# Fitting a nanobody to ribosomal protein L29

A helix rich in arginine and lysine poses a chemical problem: a binder must cover its scattered hydrophobic side chains without stranding nearby charges away from water. The target here was such a helical protein, the 50S ribosomal protein L29 from Parvularculaceae.

Target sequence: MTDRANAETVREKIAELSDLRLQALAFRVWRAARSKQKKQRSRAMRLAPLFRAELKSRRLVESPAAE

Starting nanobody: QVQLVESGGGLVQAGDSLRLSCAASGRTFRLYAMGWFRQALGKEREFVAVIGPGDDSTYYTDSVKGRFTISRDNAKNTVYLQMNSLKPEDTAVYYCARAVFFEGPEPGSEGEYDYWGQGTQVTVSS

Modelled complex:
Amino acid sequence: MTDRANAETVREKIAELSDLRLQALAFRVWRAARSKQKKQRSRAMRLAPLFRAELKSRRLVESPAAE
Amino acid sequence: QVQLVESGGGLVQAGDSLRLSCAASGRTFRLYAMGWFRQALGKEREFVAVIGPGDDSTYYTDSVKGRFTISRDNAKNTVYLQMNSLKPEDTAVYYCARAVFFEGPEPGSEGEYDYWGQGTQVTVSS
Repeated sequence: MTDRANAETVREKIAELSDLRLQALAFRVWRAARSKQKKQRSRAMRLAPLFRAELKSRRLVESPAAE
Repeated sequence: QVQLVESGGGLVQAGDSLRLSCAASGRTFRLYAMGWFRQALGKEREFVAVIGPGDDSTYYTDSVKGRFTISRDNAKNTVYLQMNSLKPEDTAVYYCARAVFFEGPEPGSEGEYDYWGQGTQVTVSS
């Protein structure tokens, strides 16, 4: 319940980001997922799918649409 | 479509420096992370370095930390790899790549890059 509500709030905040800020924060989340600190890594692994979903919805991650 | 063209490779002695450049086409360069990979003869292509959009974050494979520096110039649509204290084991074809998005714990998975350059040869002799 609390975790689901927090995920919805985070998703809404991600949706408000500019394209540049979204990509920059997505990269920082990717880096944090490789942290040796367990708490930082765990939070990053939970956030990564939310950033990826928003990137896809904006078509900022278009693997070979240029074809 | 995005085209990436590397330059700056060559033959150098151990201990020398080289700077590689990668020129990218298109108006969206600043929105994407850009990376460098390398492939030595007989080996799989491996991740070297990546720089995020906004110029605020970088990540390097362990073997190049402290020797290589990745940077970018968004006005010129160009990413650079400054290679100092070169060693024979740095000998490889170096590739520039544009990231699509990152997932999973492996740094610089090739599947996370959608456009690749043709490569520039770096040869470091003892």

Structures and binding outcomes were all computed, not measured. Numbering ran sequentially along each chain rather than by an antibody scheme. Replacements were made in the nanobody's binding loops, CDR1 to CDR3, and each variant was compared with the template, the best design so far. The starting template had no reliably modelled position on the target.

## CDR2 and CDR3

Carrying Val50→Tyr in CDR2 with Phe101→Gly and Gly104→Leu in CDR3, the binder was predicted to bind worse than the template. Its placement remained uncertain, so no contact could explain the loss.

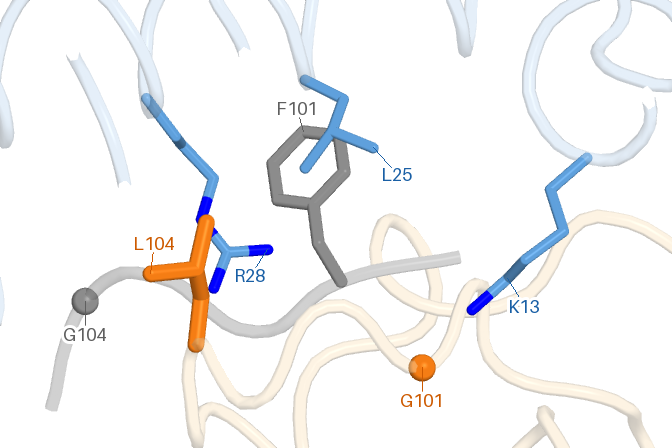
Phe101→Gly and Gly104→Leu near target Lys13, Leu25 and Arg28, with the old binder laid onto the new pose; in close-ups, old side chains are gray, new ones orange and target residues blue. Dashes in these pictures mark polar contacts in a single prediction; the discussion ignores those that don't recur across predictions.

The predicted outcome for Phe101→Pro and Asp114→Glu, both in CDR3, was a wash. A defined pose did emerge, with Pro101 against target Trp30 and Val61, nonpolar partners suited to its ring, while Glu114 made no lasting contact. Neither replacement was kept.

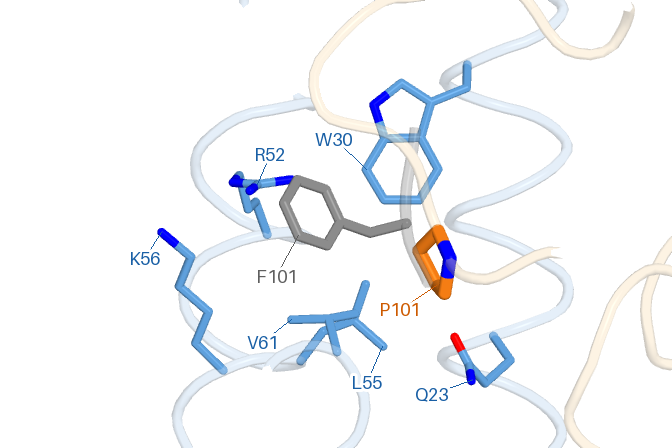
Phe101→Pro among target residues including Trp30, Leu55 and Val61.

Introduced together, Gly52→Asn in CDR2 and Phe102→Leu, Gly104→Ser and Glu110→Ala in CDR3 compromised the computed affinity. An aromatic ring and a negative charge were gone, but without a dependable pose neither could be blamed.

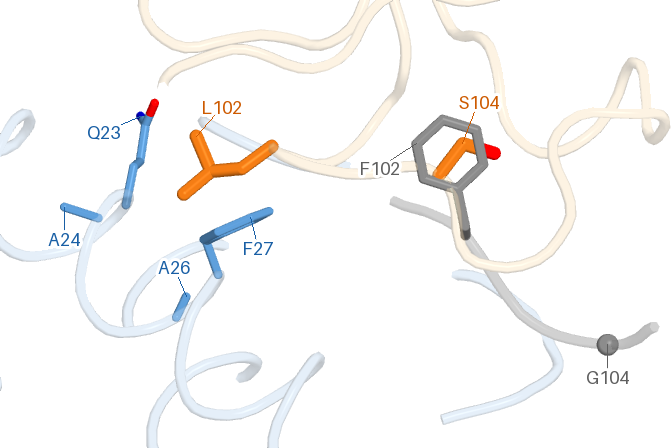
Phe102→Leu and Gly104→Ser near target Gln23, Ala26 and Phe27, with the old binder laid onto the new pose.

## CDR1 and its neighbouring loops

The variant with Arg30→Leu and Leu31→Ser in CDR1, Val50→Tyr in CDR2 and Val100→Asp in CDR3 was modelled to bind less tightly than the template. Its interface was unresolved. Tyr50 had now appeared in two unfavorable combinations, though never alone.

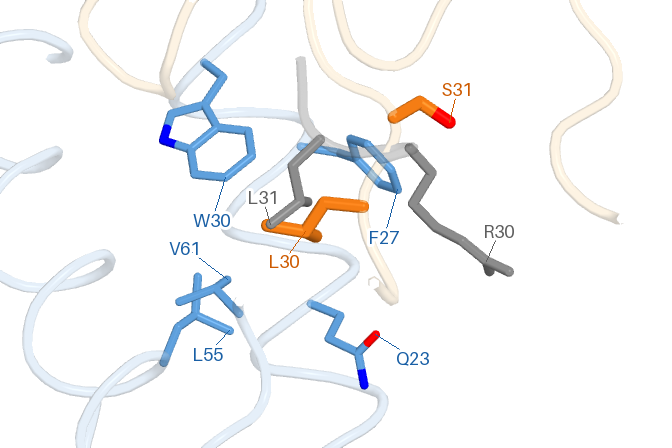
Arg30→Leu and Leu31→Ser near target Phe27, Trp30 and Val61, with the old binder laid onto the new pose.

There was reason to expect that Gly52→Asn and Ser57→Tyr in CDR2, with Phe102→Ala in CDR3, made binding weaker. These added bulk to one loop and removed it from the other, but no trustworthy contacts showed which mattered.

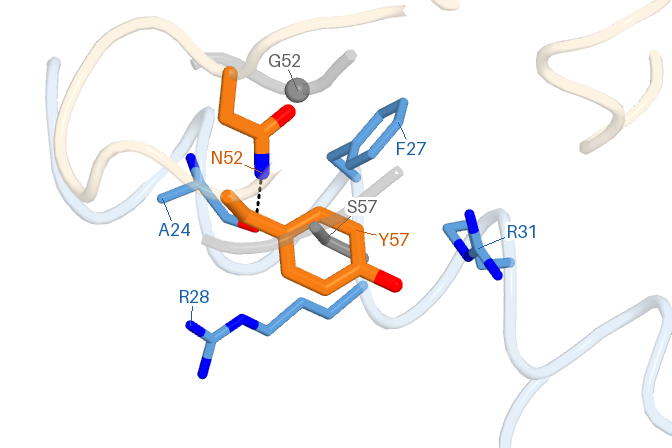
Ser57→Tyr and Gly52→Asn near target Phe27, Arg28 and Arg31.

With Ala33→Asp in CDR1, Pro53→Gly in CDR2 and Phe101→Ile in CDR3, the binder was predicted to fall short of the template. Trading proline for glycine may have loosened CDR2, although the unsettled pose left this a guess.

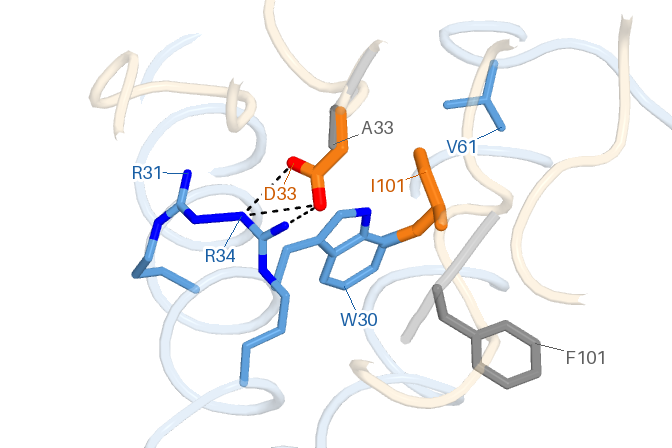
Phe101→Ile and Ala33→Asp near target Trp30, Arg31 and Arg34, with the old binder laid onto the new pose.

The computed outcome for Pro53→Asn and Thr58→Tyr in CDR2, with Gly104→Arg in CDR3, was a loss. Proline's backbone restraint was again removed, and a positive charge added against a basic target. No firm pose supported either explanation.

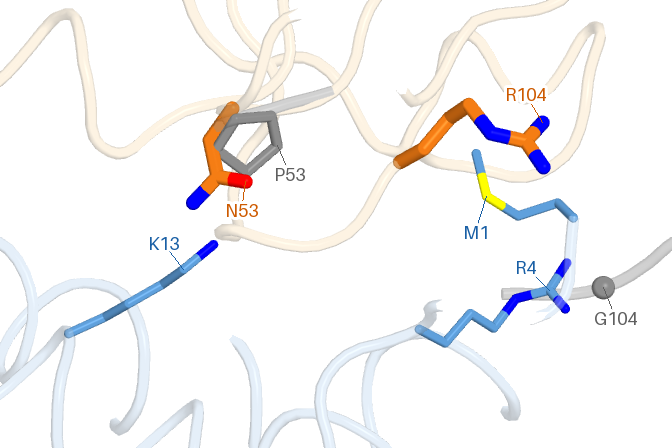
Pro53→Asn and Gly104→Arg near target Met1, Arg4 and Lys13, with the old binder laid onto the new pose.

Leu31→Asp in CDR1 and Gly52→Arg in CDR2 lowered the predicted affinity. Both put charges at formerly uncharged positions, and the model could not reliably assign partners to either.

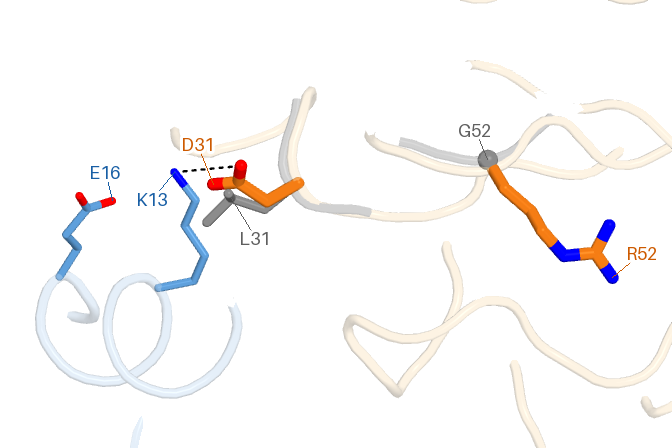
Leu31→Asp and Gly52→Arg near target Lys13 and Glu16, with the old binder laid onto the new pose.

The variant with Tyr32→Arg in CDR1 and Phe102→Tyr and Gly108→Phe in CDR3 was modelled to bind about as tightly as the template, and was not kept. Unlike the earlier leucine and alanine, tyrosine preserved a ring at 102, but the placement was too doubtful to credit it.

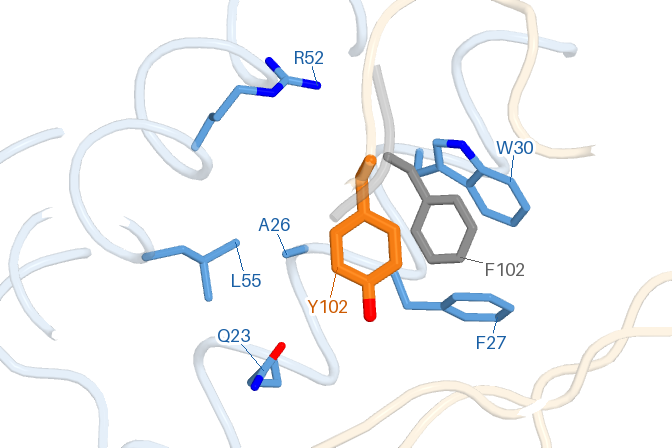
Phe102→Tyr among target residues including Phe27, Trp30 and Leu55.

Leu31→Arg in CDR1, paired with Gly52→Arg in CDR2, was expected to weaken binding. The pose stayed ambiguous. Either charge at 31 had now fared poorly beside Arg52 in the binder, so that shared arginine, the missing leucine or both could have been responsible.

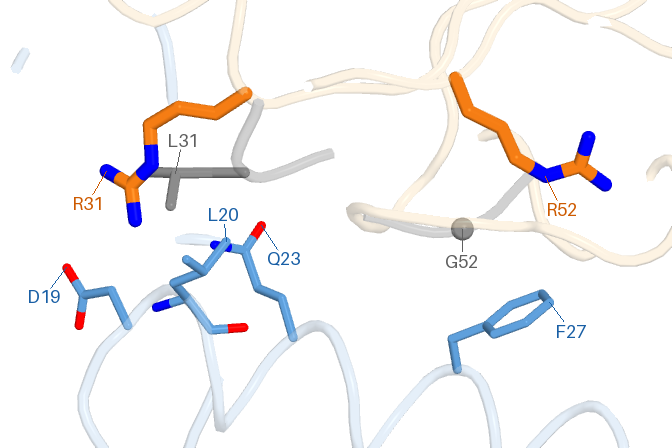
Leu31→Arg and Gly52→Arg near target Asp19, Leu20 and Phe27.

## The loops and the target's helical face

Carrying Ser57→Tyr in CDR2 and Glu106→Pro in CDR3, the binder was predicted to bind worse than the template, still the starting design. A large ring at 57 or a lost acid at 106 might have been unfavorable, but no dependable contacts distinguished them.

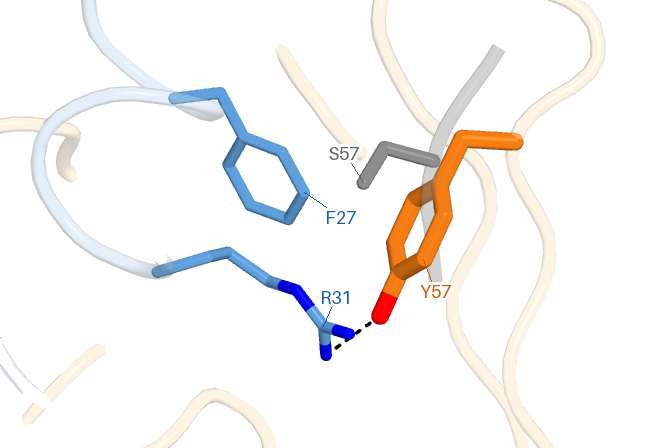
Ser57→Tyr near target Phe27 and Arg31.

The predicted outcome for Ala99→Leu, Val100→Gly and Glu106→Asp, all in CDR3, was a gain, and this variant became the template. Where there had been no clear pose, Leu99 now lay against target Phe27 and Trp30, Gly100 formed a main-chain hydrogen bond with the backbone of target Glu62, and Asp106 grazed target Trp30 and Arg34. Leucine plausibly covered aromatic surface while glycine let the backbones approach, though their contributions were not separated.

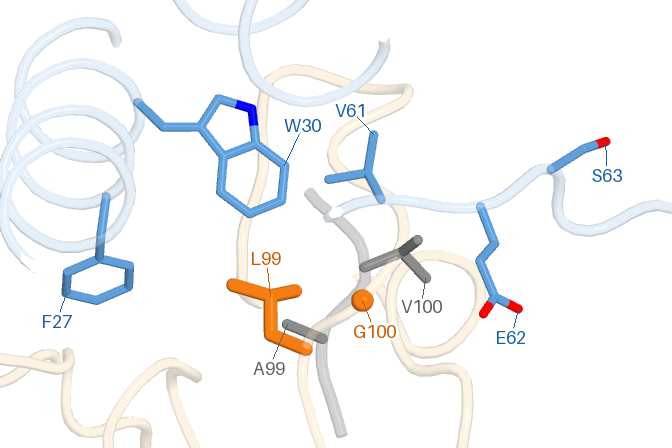
Val100→Gly and Ala99→Leu near target Phe27, Trp30 and Glu62.

Introduced into this template, Arg30→Val in CDR1 and Pro53→Tyr in CDR2 severely compromised the computed affinity. Arg30 had only brushed target Leu20, whereas Pro53 had nestled against target Gln23, Ala24 and Phe27. The variant lost its defined pose, perhaps because tyrosine could not reproduce proline's compact fit.

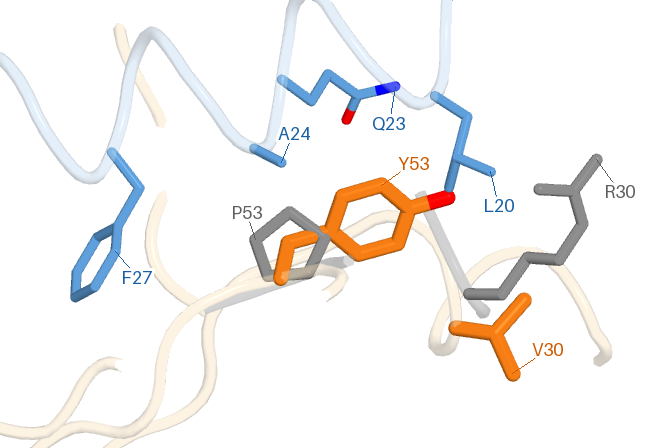
Pro53→Tyr and Arg30→Val near target Leu20, Gln23, Ala24 and Phe27.

The variant with Pro53→Ala in CDR2 and Leu99→Gly, Pro107→Arg and Gly111→Ser in CDR3 was modelled to bind less tightly than the template. Gly111 had made no steady contact, but Pro53 and Leu99 had both touched target Phe27, and Leu99 and Pro107 target Trp30. Altering all this nonpolar packing at once may explain why the pose became uncertain.

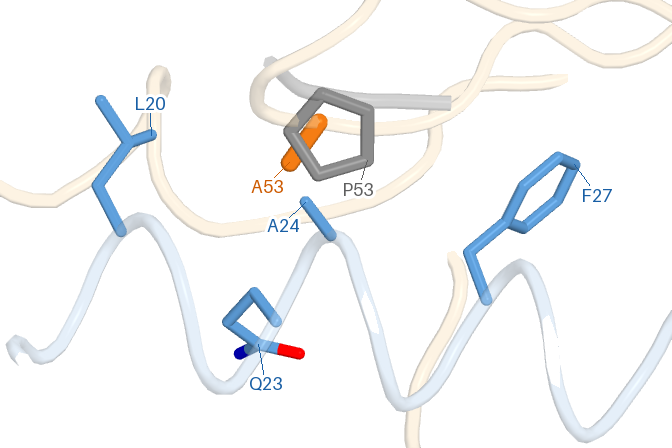
Pro53→Ala near target Gln23, Ala24 and Phe27.

There was reason to expect that Ser57→Asp in CDR2 and Pro107→Ile in CDR3 made binding much stronger, and both were carried forward. Ser57 had touched target Phe27 and hydrogen-bonded to target Arg31. Asp57 kept the Phe27 contact, leaned on target Arg28 and formed salt bridges with both arginines, as a short acid could and the earlier tyrosine could not.

Pro107 had rested on target Trp30 alone. Ile107 also reached target Phe27 and Arg31, and hydrogen-bonded to Trp30 backbone to backbone, probably using the amide hydrogen that proline lacks. Elsewhere, binder Tyr32, Pro53 and Tyr59 gained packing on target Gln23, Leu20 and Arg34, respectively. Binder Asp55 lost its salt bridge to Arg28, and Leu99 left the aromatic pair. The gain belonged to this whole rearrangement, since neither replacement was tested alone.

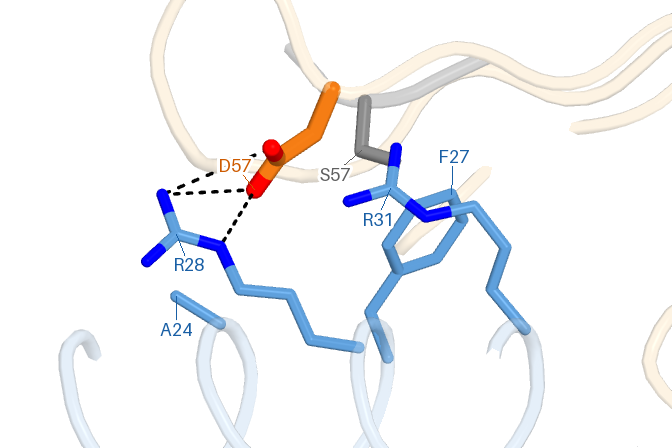
Ser57→Asp near target Phe27, Arg28 and Arg31.

Carrying Gly54→Leu and Asp56→Gly in CDR2 with Gly104→Asn and Glu110→Leu in CDR3, the binder was predicted to bind better than the template, and all four were kept. Gly54 had just reached target Ala24, whereas Leu54 covered both it and target Leu20, a plausible hydrophobic benefit. Position 104 went from a glancing touch on target Trp30 to a hydrogen bond through its own backbone. Positions 56 and 110 had no persistent contact before or after. Binder Pro105 lost contact with target Ala33, and binder Asp114 came against target Glu62, a potentially repulsive pairing.

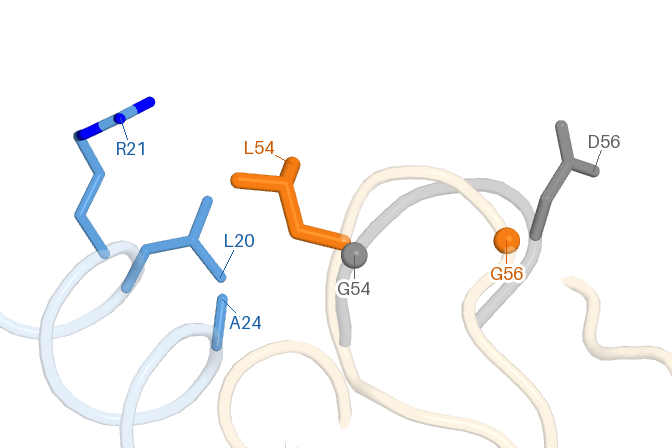
Gly54→Leu and Asp56→Gly near target Leu20, Arg21 and Ala24.

## The whole interface

This last variant was the best overall, with a confidently modelled interface and far better predicted binding than the start.

Final nanobody: QVQLVESGGGLVQAGDSLRLSCAASGRTFRLYAMGWFRQALGKEREFVAVIGPLDGDTYYTDSVKGRFTISRDNAKNTVYLQMNSLKPEDTAVYYCARLGFFENPDIGSLGEYDYWGQGTQVTVSS

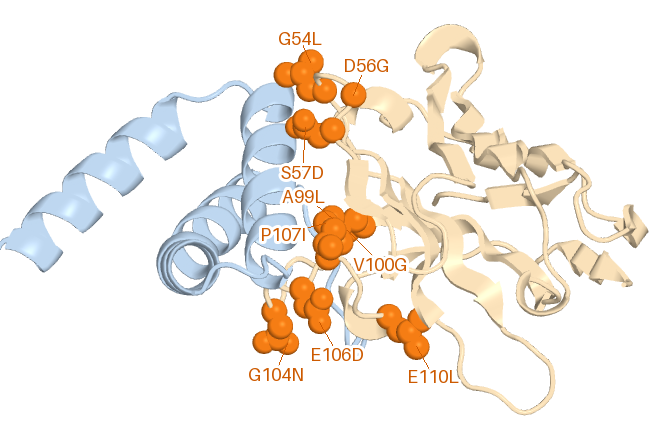
The final complex, with the target pale blue, the binder pale orange and side chains that differ from the start as orange spheres.

The predictions favored nonpolar cover along the target's helix. Binder Leu31, Pro53 and Leu54 met target Leu20, while binder Ala33, Val50 and Ile107 met target Phe27. Binder Phe102, Pro105 and Ile107 surrounded target Trp30. Leu99 was retained but no longer made contact.

They also favored acids facing the target's arginines: binder Asp55 and Asp57 both paired with Arg28 in the final model, Asp106 with Arg34 and Glu103 with Arg52. Target Glu62 took a salt bridge from binder Arg98 and a backbone hydrogen bond from Gly100, which, like the main-chain bond at 107, suggested keeping the CDR3 backbone accessible.

Within the binder, the predictions argued against replacing Pro53, enlarging Gly52, making position 31 polar or charged, and putting tyrosine at 50 or 57. Each warning came from combined replacements, mostly without a reliable pose, and so remained tentative.